Biochemist: The target is a Tat pathway signal sequence domain protein from Alphaproteobacteria, with this sequence: MMIQSQVYKAVCALAVLTSLGGAAMAQDTATPPTAVPSPVGVAIELNALQDQAGACRLSFMAQNKAQIAIETAVYEAVLFDRAGEVMLLTLFDFRELPAGRPRVRQFDVAGVACADLGRVLINGASQCQSSGDGDLCEAGLGLSSRTEVELLG

The starting minibinder has this sequence: SLSESEAELMERILAFFKKLREVLRKYLGGDPEALAEGLVEAAKILVPIESEEEAEEIKRELVEELRKLGKGGDYVEVMDVLQRVLERAAERQ

Structure prediction before any mutation:
Amino acid sequence: MMIQSQVYKAVCALAVLTSLGGAAMAQDTATPPTAVPSPVGVAIELNALQDQAGACRLSFMAQNKAQIAIETAVYEAVLFDRAGEVMLLTLFDFRELPAGRPRVRQFDVAGVACADLGRVLINGASQCQSSGDGDLCEAGLGLSSRTEVELLG
Amino acid sequence: SLSESEAELMERILAFFKKLREVLRKYLGGDPEALAEGLVEAAKILVPIESEEEAEEIKRELVEELRKLGKGGDYVEVMDVLQRVLERAAERQ
């Protein structure tokens, strides 16, 4: 019996596209020693899907709501089809996430038609570099989608 | 919730990412042969590499590609190399 596995595609890492940074007023509330901290971390919204030749382009809007810049943020992702089966494991390199500023990051996922994509799971951060303590990329991570594809984690 | 087969696959995916992080943290920017060895071990969690001969062939291809990155490549570049080499290996089967 031959086992055909989509697992080969599940190790696909993918393209980092250059994104232009935007200037936006960031949340800058700090409540140091006497208040219960609010979870304020990275917010990632799956904003759009666009079919490209041989790929699906995923456009994310990411905003680091913390007061410390993140110099490198690489997220592990699992992409599921509409039947709930794994299509692909990949890394999304969001690059730098300056404190408070929204950034648009686009990734072309080769071999995937946007119509076949059902859900994207953020599994965690493969790399998170900042001057702060802890896991600024994962603590308080907010995920949302404006598309028919769920973004969850 | 997940079925048992889906849960088993997710456990392997989690194990792959855990191993990948360990390999990259330890060997990124270092010896390409050590990095390639670790990447093969991570890949074995997810893909059927049925023989040591196949594992050695994949390792040799990884070493060749990793050396082309020059000064040790970054995290995403190394993952891209792994993907390309594994895709080529799958096409040979």

Structural biologist: All the structures and binding effects we discuss are computed predictions, not measurements.

Biochemist: Is F17Y+L46Q+V76L in the binder a good idea or a bad idea for binding?

Structural biologist: A bad idea; predicted binding drops. Helix 1 gains a hydroxyl, helix 2 trades a leucine for a polar amide, and helix 4 gets a larger hydrophobic side chain. Neither design is placed reliably on the target, so contacts can't explain the drop. The start remains the reference, meaning the best design so far, on which each trial is built.

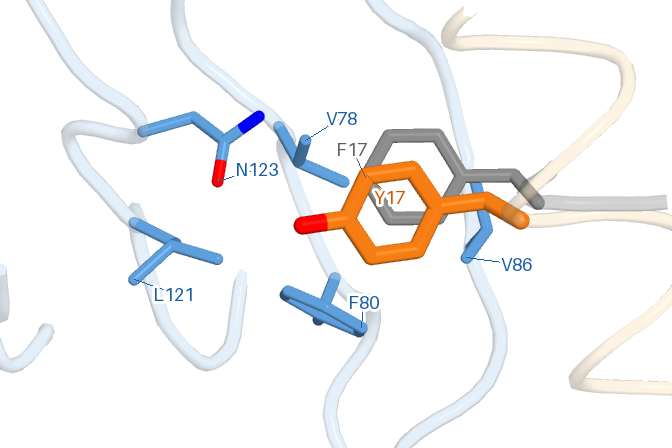
F17Y near target V78, F80 and N123, with the old binder laid onto the new pose, the old side chain gray, the new one orange and target residues blue. Here and below, any dashes link polar atoms that lie close in one sampled model; only those that persist from model to model count as bonds in the text.

Biochemist: Does E6D+R12I+L46A make the binder less effective?

Structural biologist: Yes, it is predicted to be less effective. In helix 1 an acid shortens and a positive charge gives way to a branched hydrocarbon, while position 46 in helix 2 loses most of its side chain. The binding position stays uncertain, and I can't separate the effects.

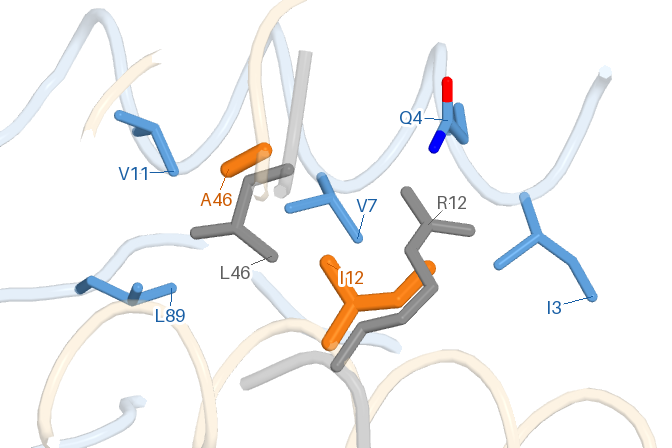
L46A and R12I, shown with target Q4, V7, V11 and L89.

Biochemist: Would L9I alone hurt the binder's grip?

Structural biologist: Yes, it is expected to weaken binding. Isoleucine matches leucine in size but branches nearer the backbone, which generally suits a helix less well. That might matter in helix 1, though there are no dependable contacts to consult.

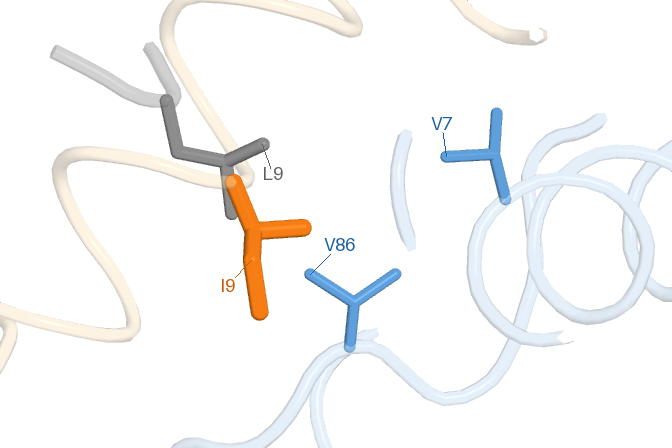
L9I, shown with target V7 and V86.

Biochemist: Does I13F make it bind better?

Structural biologist: No, it binds worse in the prediction. A broad aromatic ring replaces a compact aliphatic group on helix 1. Both are hydrophobic, so size or shape may be the issue, but the complex is too uncertain to show a clash.

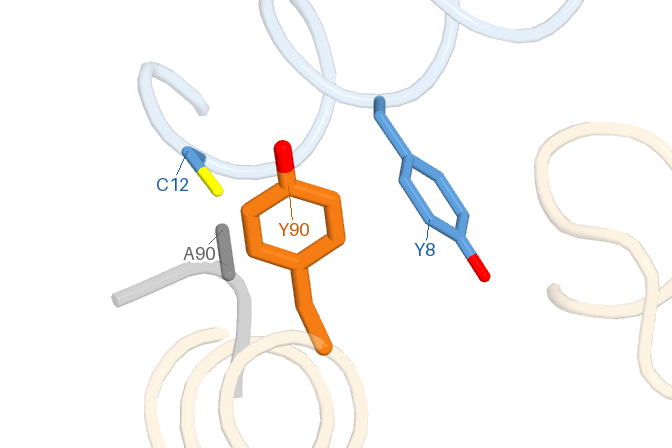
A90Y, shown with target Y8 and C12.

Biochemist: And R12I+A90Y, which comes before I13F in the series: does that improve binding?

Structural biologist: No, predicted binding is worse than the reference's. Helix 1 loses a charge, and a bulky ring appears near the end of helix 4. With no settled binding position, neither substitution can be singled out.

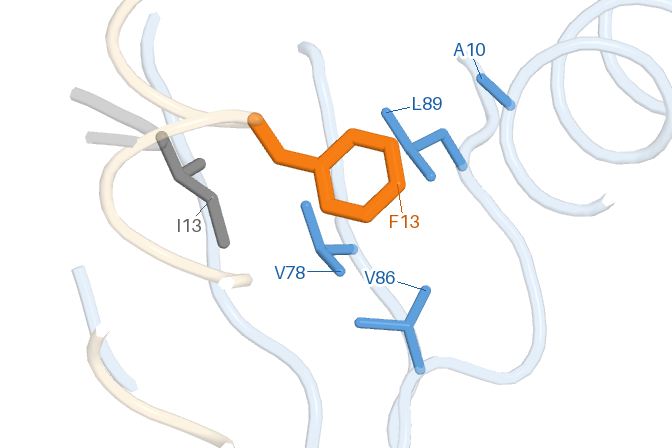
I13F, shown with target V78, V86 and L89.

Biochemist: Does A90E by itself leave the binder less effective?

Structural biologist: Yes, computed binding is weaker. A small, neutral side chain on helix 4 becomes longer and negatively charged. I can't tell what that charge faces, because the binder's placement is still unreliable.

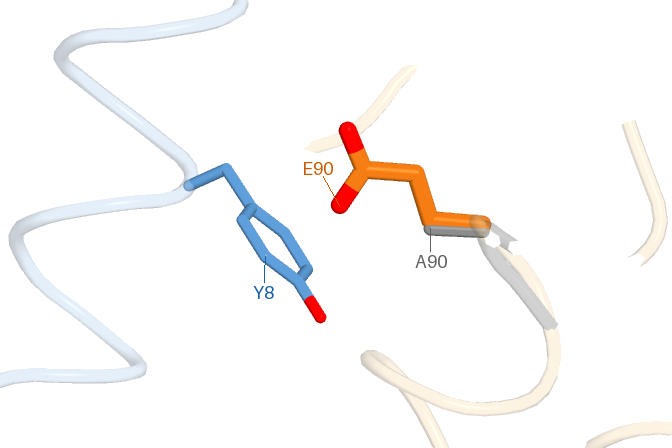
A90E near target Y8, with the old binder laid onto the new pose.

Biochemist: Would R21Q+M79L+Q83M loosen its hold on the target?

Structural biologist: Yes, the modelled hold weakens. Helix 1 loses a positive charge, while helix 4 exchanges a flexible methionine for leucine and a polar amide for methionine. No trustworthy interface emerges to explain the result.

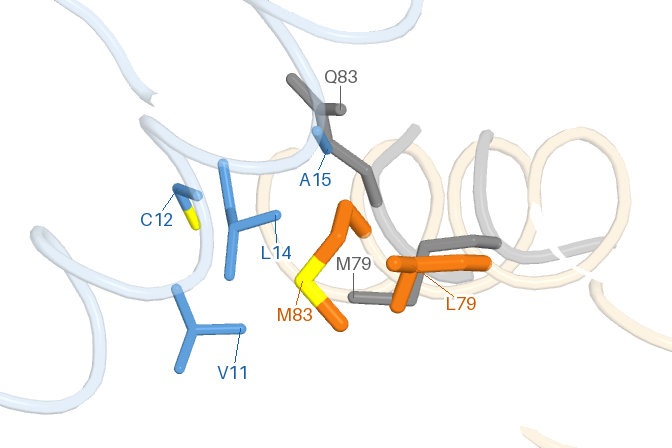
Q83M and M79L near target V11, C12 and L14, with the old binder laid onto the new pose.

Biochemist: Does R21L+M79E improve binding?

Structural biologist: No, predicted binding falls. A charged position on helix 1 turns hydrophobic, and a hydrophobic one on helix 4 turns acidic. The docking is too doubtful to say which matters.

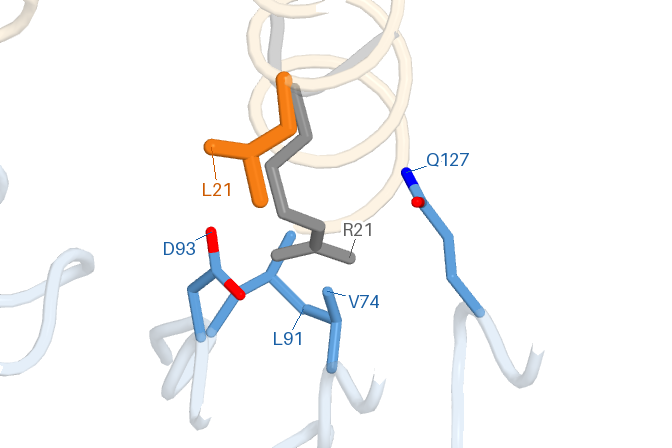
R21L near target L91, D93 and Q127, with the old binder laid onto the new pose.

Biochemist: What about R21H+Q83E, good idea or bad?

Structural biologist: Bad; computed affinity drops. Histidine on helix 1 is shorter than arginine and mostly neutral, and glutamate on helix 4 keeps glutamine's shape but loses its hydrogen-bond donor. Their partners on the target remain unresolved.

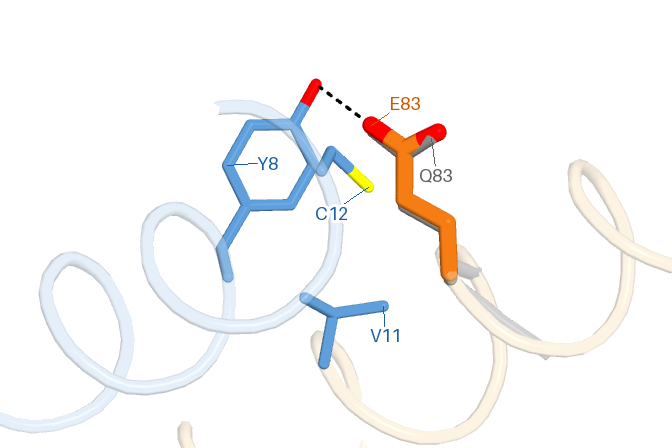
Q83E near target Y8, V11 and C12, with the old binder laid onto the new pose.

Biochemist: Is the binder less effective with E6I+M10F+V76Y?

Structural biologist: Yes, according to the prediction. Helix 1 becomes more hydrophobic, and helices 1 and 4 each gain an aromatic ring. The extra nonpolar surface yields no well-defined complex, and the start is still the reference.

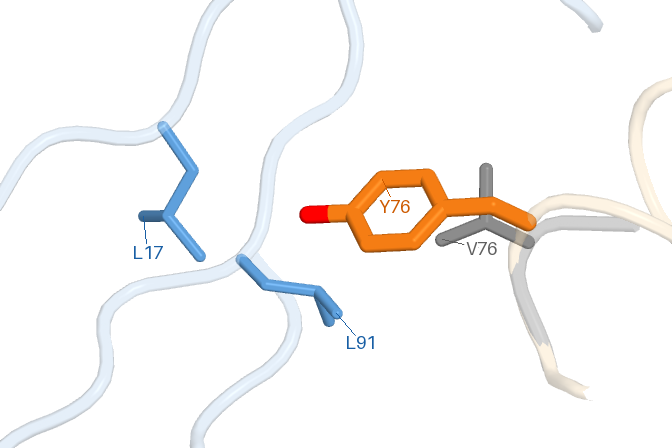
V76Y near target L17 and L91, with the old binder laid onto the new pose.

Biochemist: Would Q83N+A90R hurt the grip?

Structural biologist: No, it is predicted to improve it greatly, and the binder now has a well-defined position. Both substitutions are on helix 4. Binder N83 hydrogen-bonds to the backbone of target L89, in a strand, while binder R90 finds no steady partner. Asparagine is one methylene shorter than glutamine, so I infer that its amide sits at a better distance from that backbone, although this trial doesn't isolate it. Both substitutions carry into the new reference.

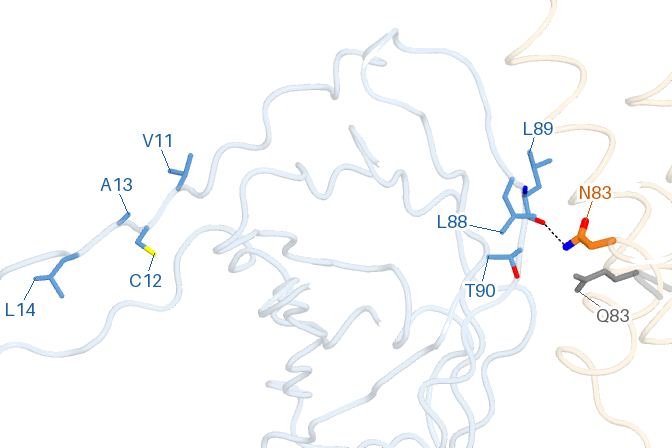
Q83N, shown with target L88, L89 and T90.

Biochemist: Does adding L14R make it bind better?

Structural biologist: Yes, predicted binding goes up, and L14R joins the reference. The contacts don't explain why. On helix 1, leucine and arginine alike only graze target N123. The binder shifts, and its M10 even loses contact with target F80. Arginine may simply suit the edge of the interface better than leucine does.

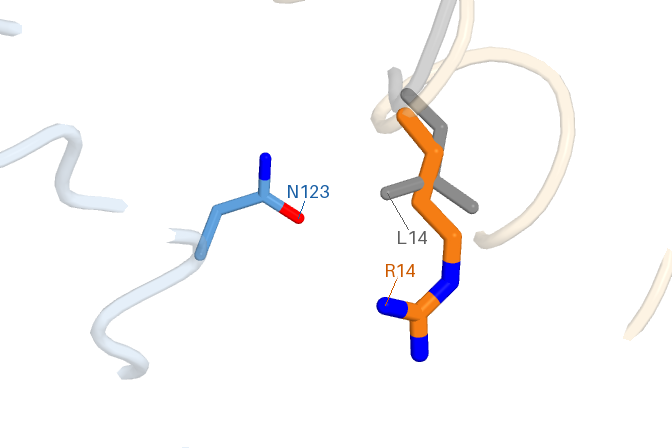
L14R, shown with target N123.

Biochemist: Is F17K a good or a bad idea?

Structural biologist: A very bad one; predicted binding drops sharply. In the reference, binder F17 on helix 1 rests against target E76, L89 and N123, all in strands. With lysine there, the binder sits differently, and the new side chain only brushes target M87 and G111. The ring probably supplies a broad, nonpolar surface that a thin, charged chain cannot replace. The reference keeps F17.

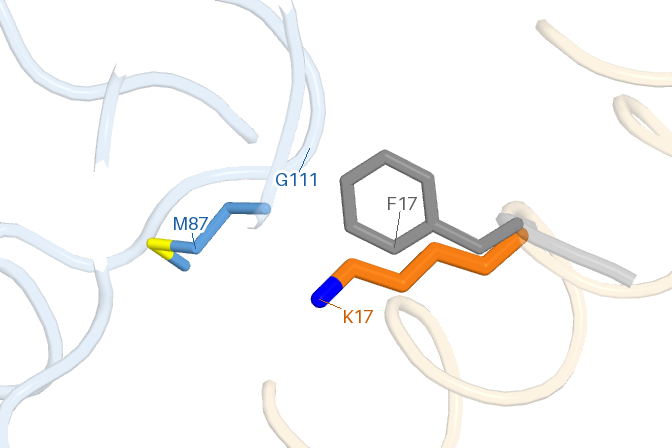
F17K near target M87 and G111, with the old binder laid onto the new pose.

Biochemist: Does E6R+Y75R+R90A render the binder less effective?

Structural biologist: No, it is predicted to be more effective, and it becomes the reference. On helix 1, binder E6 has no lasting contact, whereas R6 lies against target F80, despite the like charge of target R119 nearby. On helix 4, binder Y75 touches target S126 and Q127; R75 gives up S126 but stays against Q127 and hydrogen-bonds to it. The restored binder A90 meets target V7, where R90 has no steady contact.

The binder also shifts, bringing its L46 and V47 against target Y8 and its E87 against target Q4. The small alanine may let the target's N-terminal region settle closer, but no single substitution can take the credit.

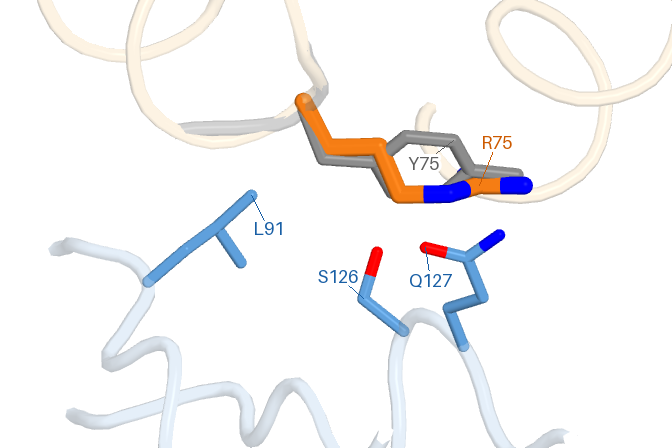
Y75R near target L91, S126 and Q127, with the old binder laid onto the new pose.

Biochemist: Would V40Q+E87R weaken the grip?

Structural biologist: No, binding is expected to hold about steady. Position 40 on helix 2 has no regular target partner as either valine or glutamine. On helix 4, binder E87 touches and hydrogen-bonds to target Q4, and R87 does neither. Binder L46 and V47 also lose target Y8. These contacts seem to contribute little, or their loss is offset somehow. The reference is unchanged.

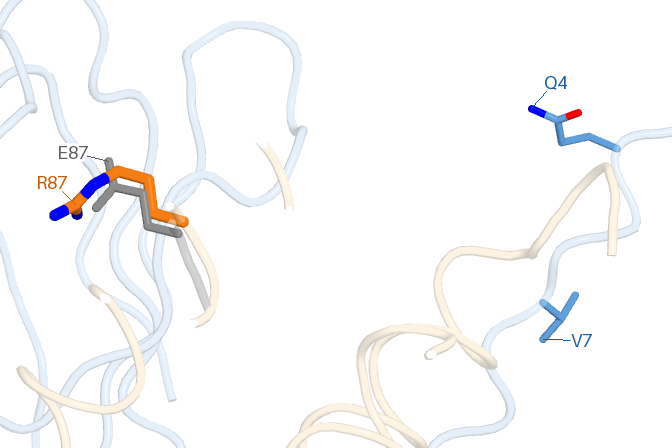
E87R, shown with target Q4 and V7.

Biochemist: Does L9Y+I13R give better binding?

Structural biologist: No, predicted binding is far worse. Both positions are on helix 1. In the reference, binder L9 just skims target V86, while binder I13 nestles against target V78 and L89. The variant can no longer be placed reliably. Putting a charge into that hydrophobic patch is the likely cost, though the bulkier tyrosine may contribute. Neither substitution is kept.

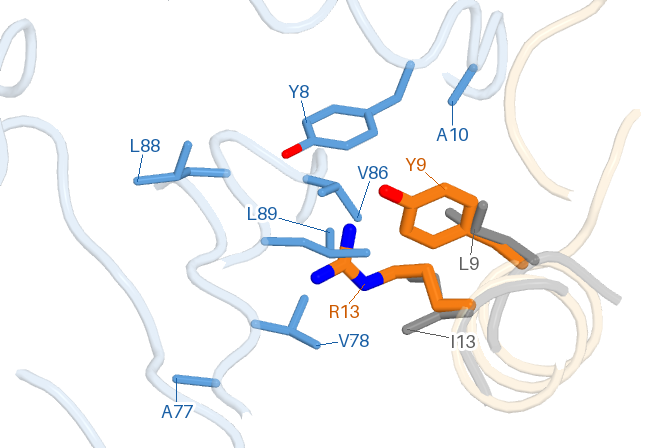
I13R and L9Y near target V78, V86 and L89, with the variant laid onto the earlier design's pose.

Biochemist: Which design is best overall?

Structural biologist: The one carrying E6R+L14R+Y75R+Q83N, which is predicted to bind far better than the start and has a confidently modelled interface. Its sequence is: SLSESRAELMERIRAFFKKLREVLRKYLGGDPEALAEGLVEAAKILVPIESEEEAEEIKRELVEELRKLGKGGDRVEVMDVLNRVLERAAERQ

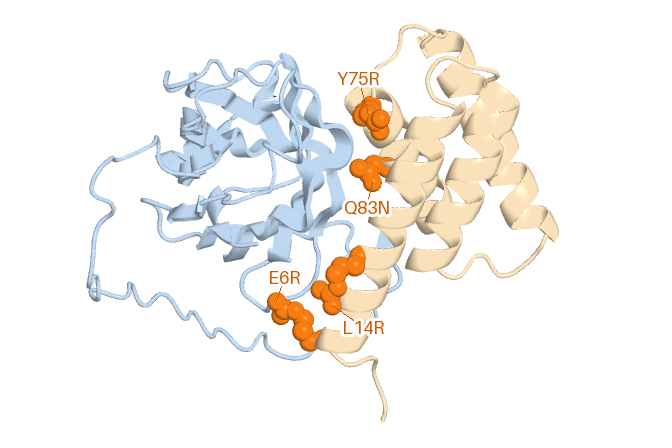
The whole final complex, with the target pale blue, the binder pale orange and the side chains that differ from the start as orange spheres.

Biochemist: So what does this target want from a binder?

Structural biologist: The predictions favor a hydrophobic face laid across the target's strands, centered on target L89. From binder helix 1, I13, F16 and F17 all reach that leucine, while binder M10 covers target F80 and L121. From helix 4, binder V76 and M79 extend the face to target L91. Phenylalanine is the favored side chain at binder position 17, and a compact aliphatic one at 13.

Around that face, they favor polar groups of the right reach: a short amide at binder position 83 for the backbone of target L89 and for target Y8, an arginine at 21 for a salt bridge with target E76, and a hydrogen-bonding arginine at 75 for target Q127. The binder also does well with arginine at 6 and 14 and alanine at 90, though of these surrounding positions only 14 shows a gain from a single substitution.

The predictions argue most strongly against positive charge in the hydrophobic center, at binder position 17 and probably 13. The rim appears more forgiving, as at binder position 87, so keep the center nonpolar and put charges and hydrogen bonds around it.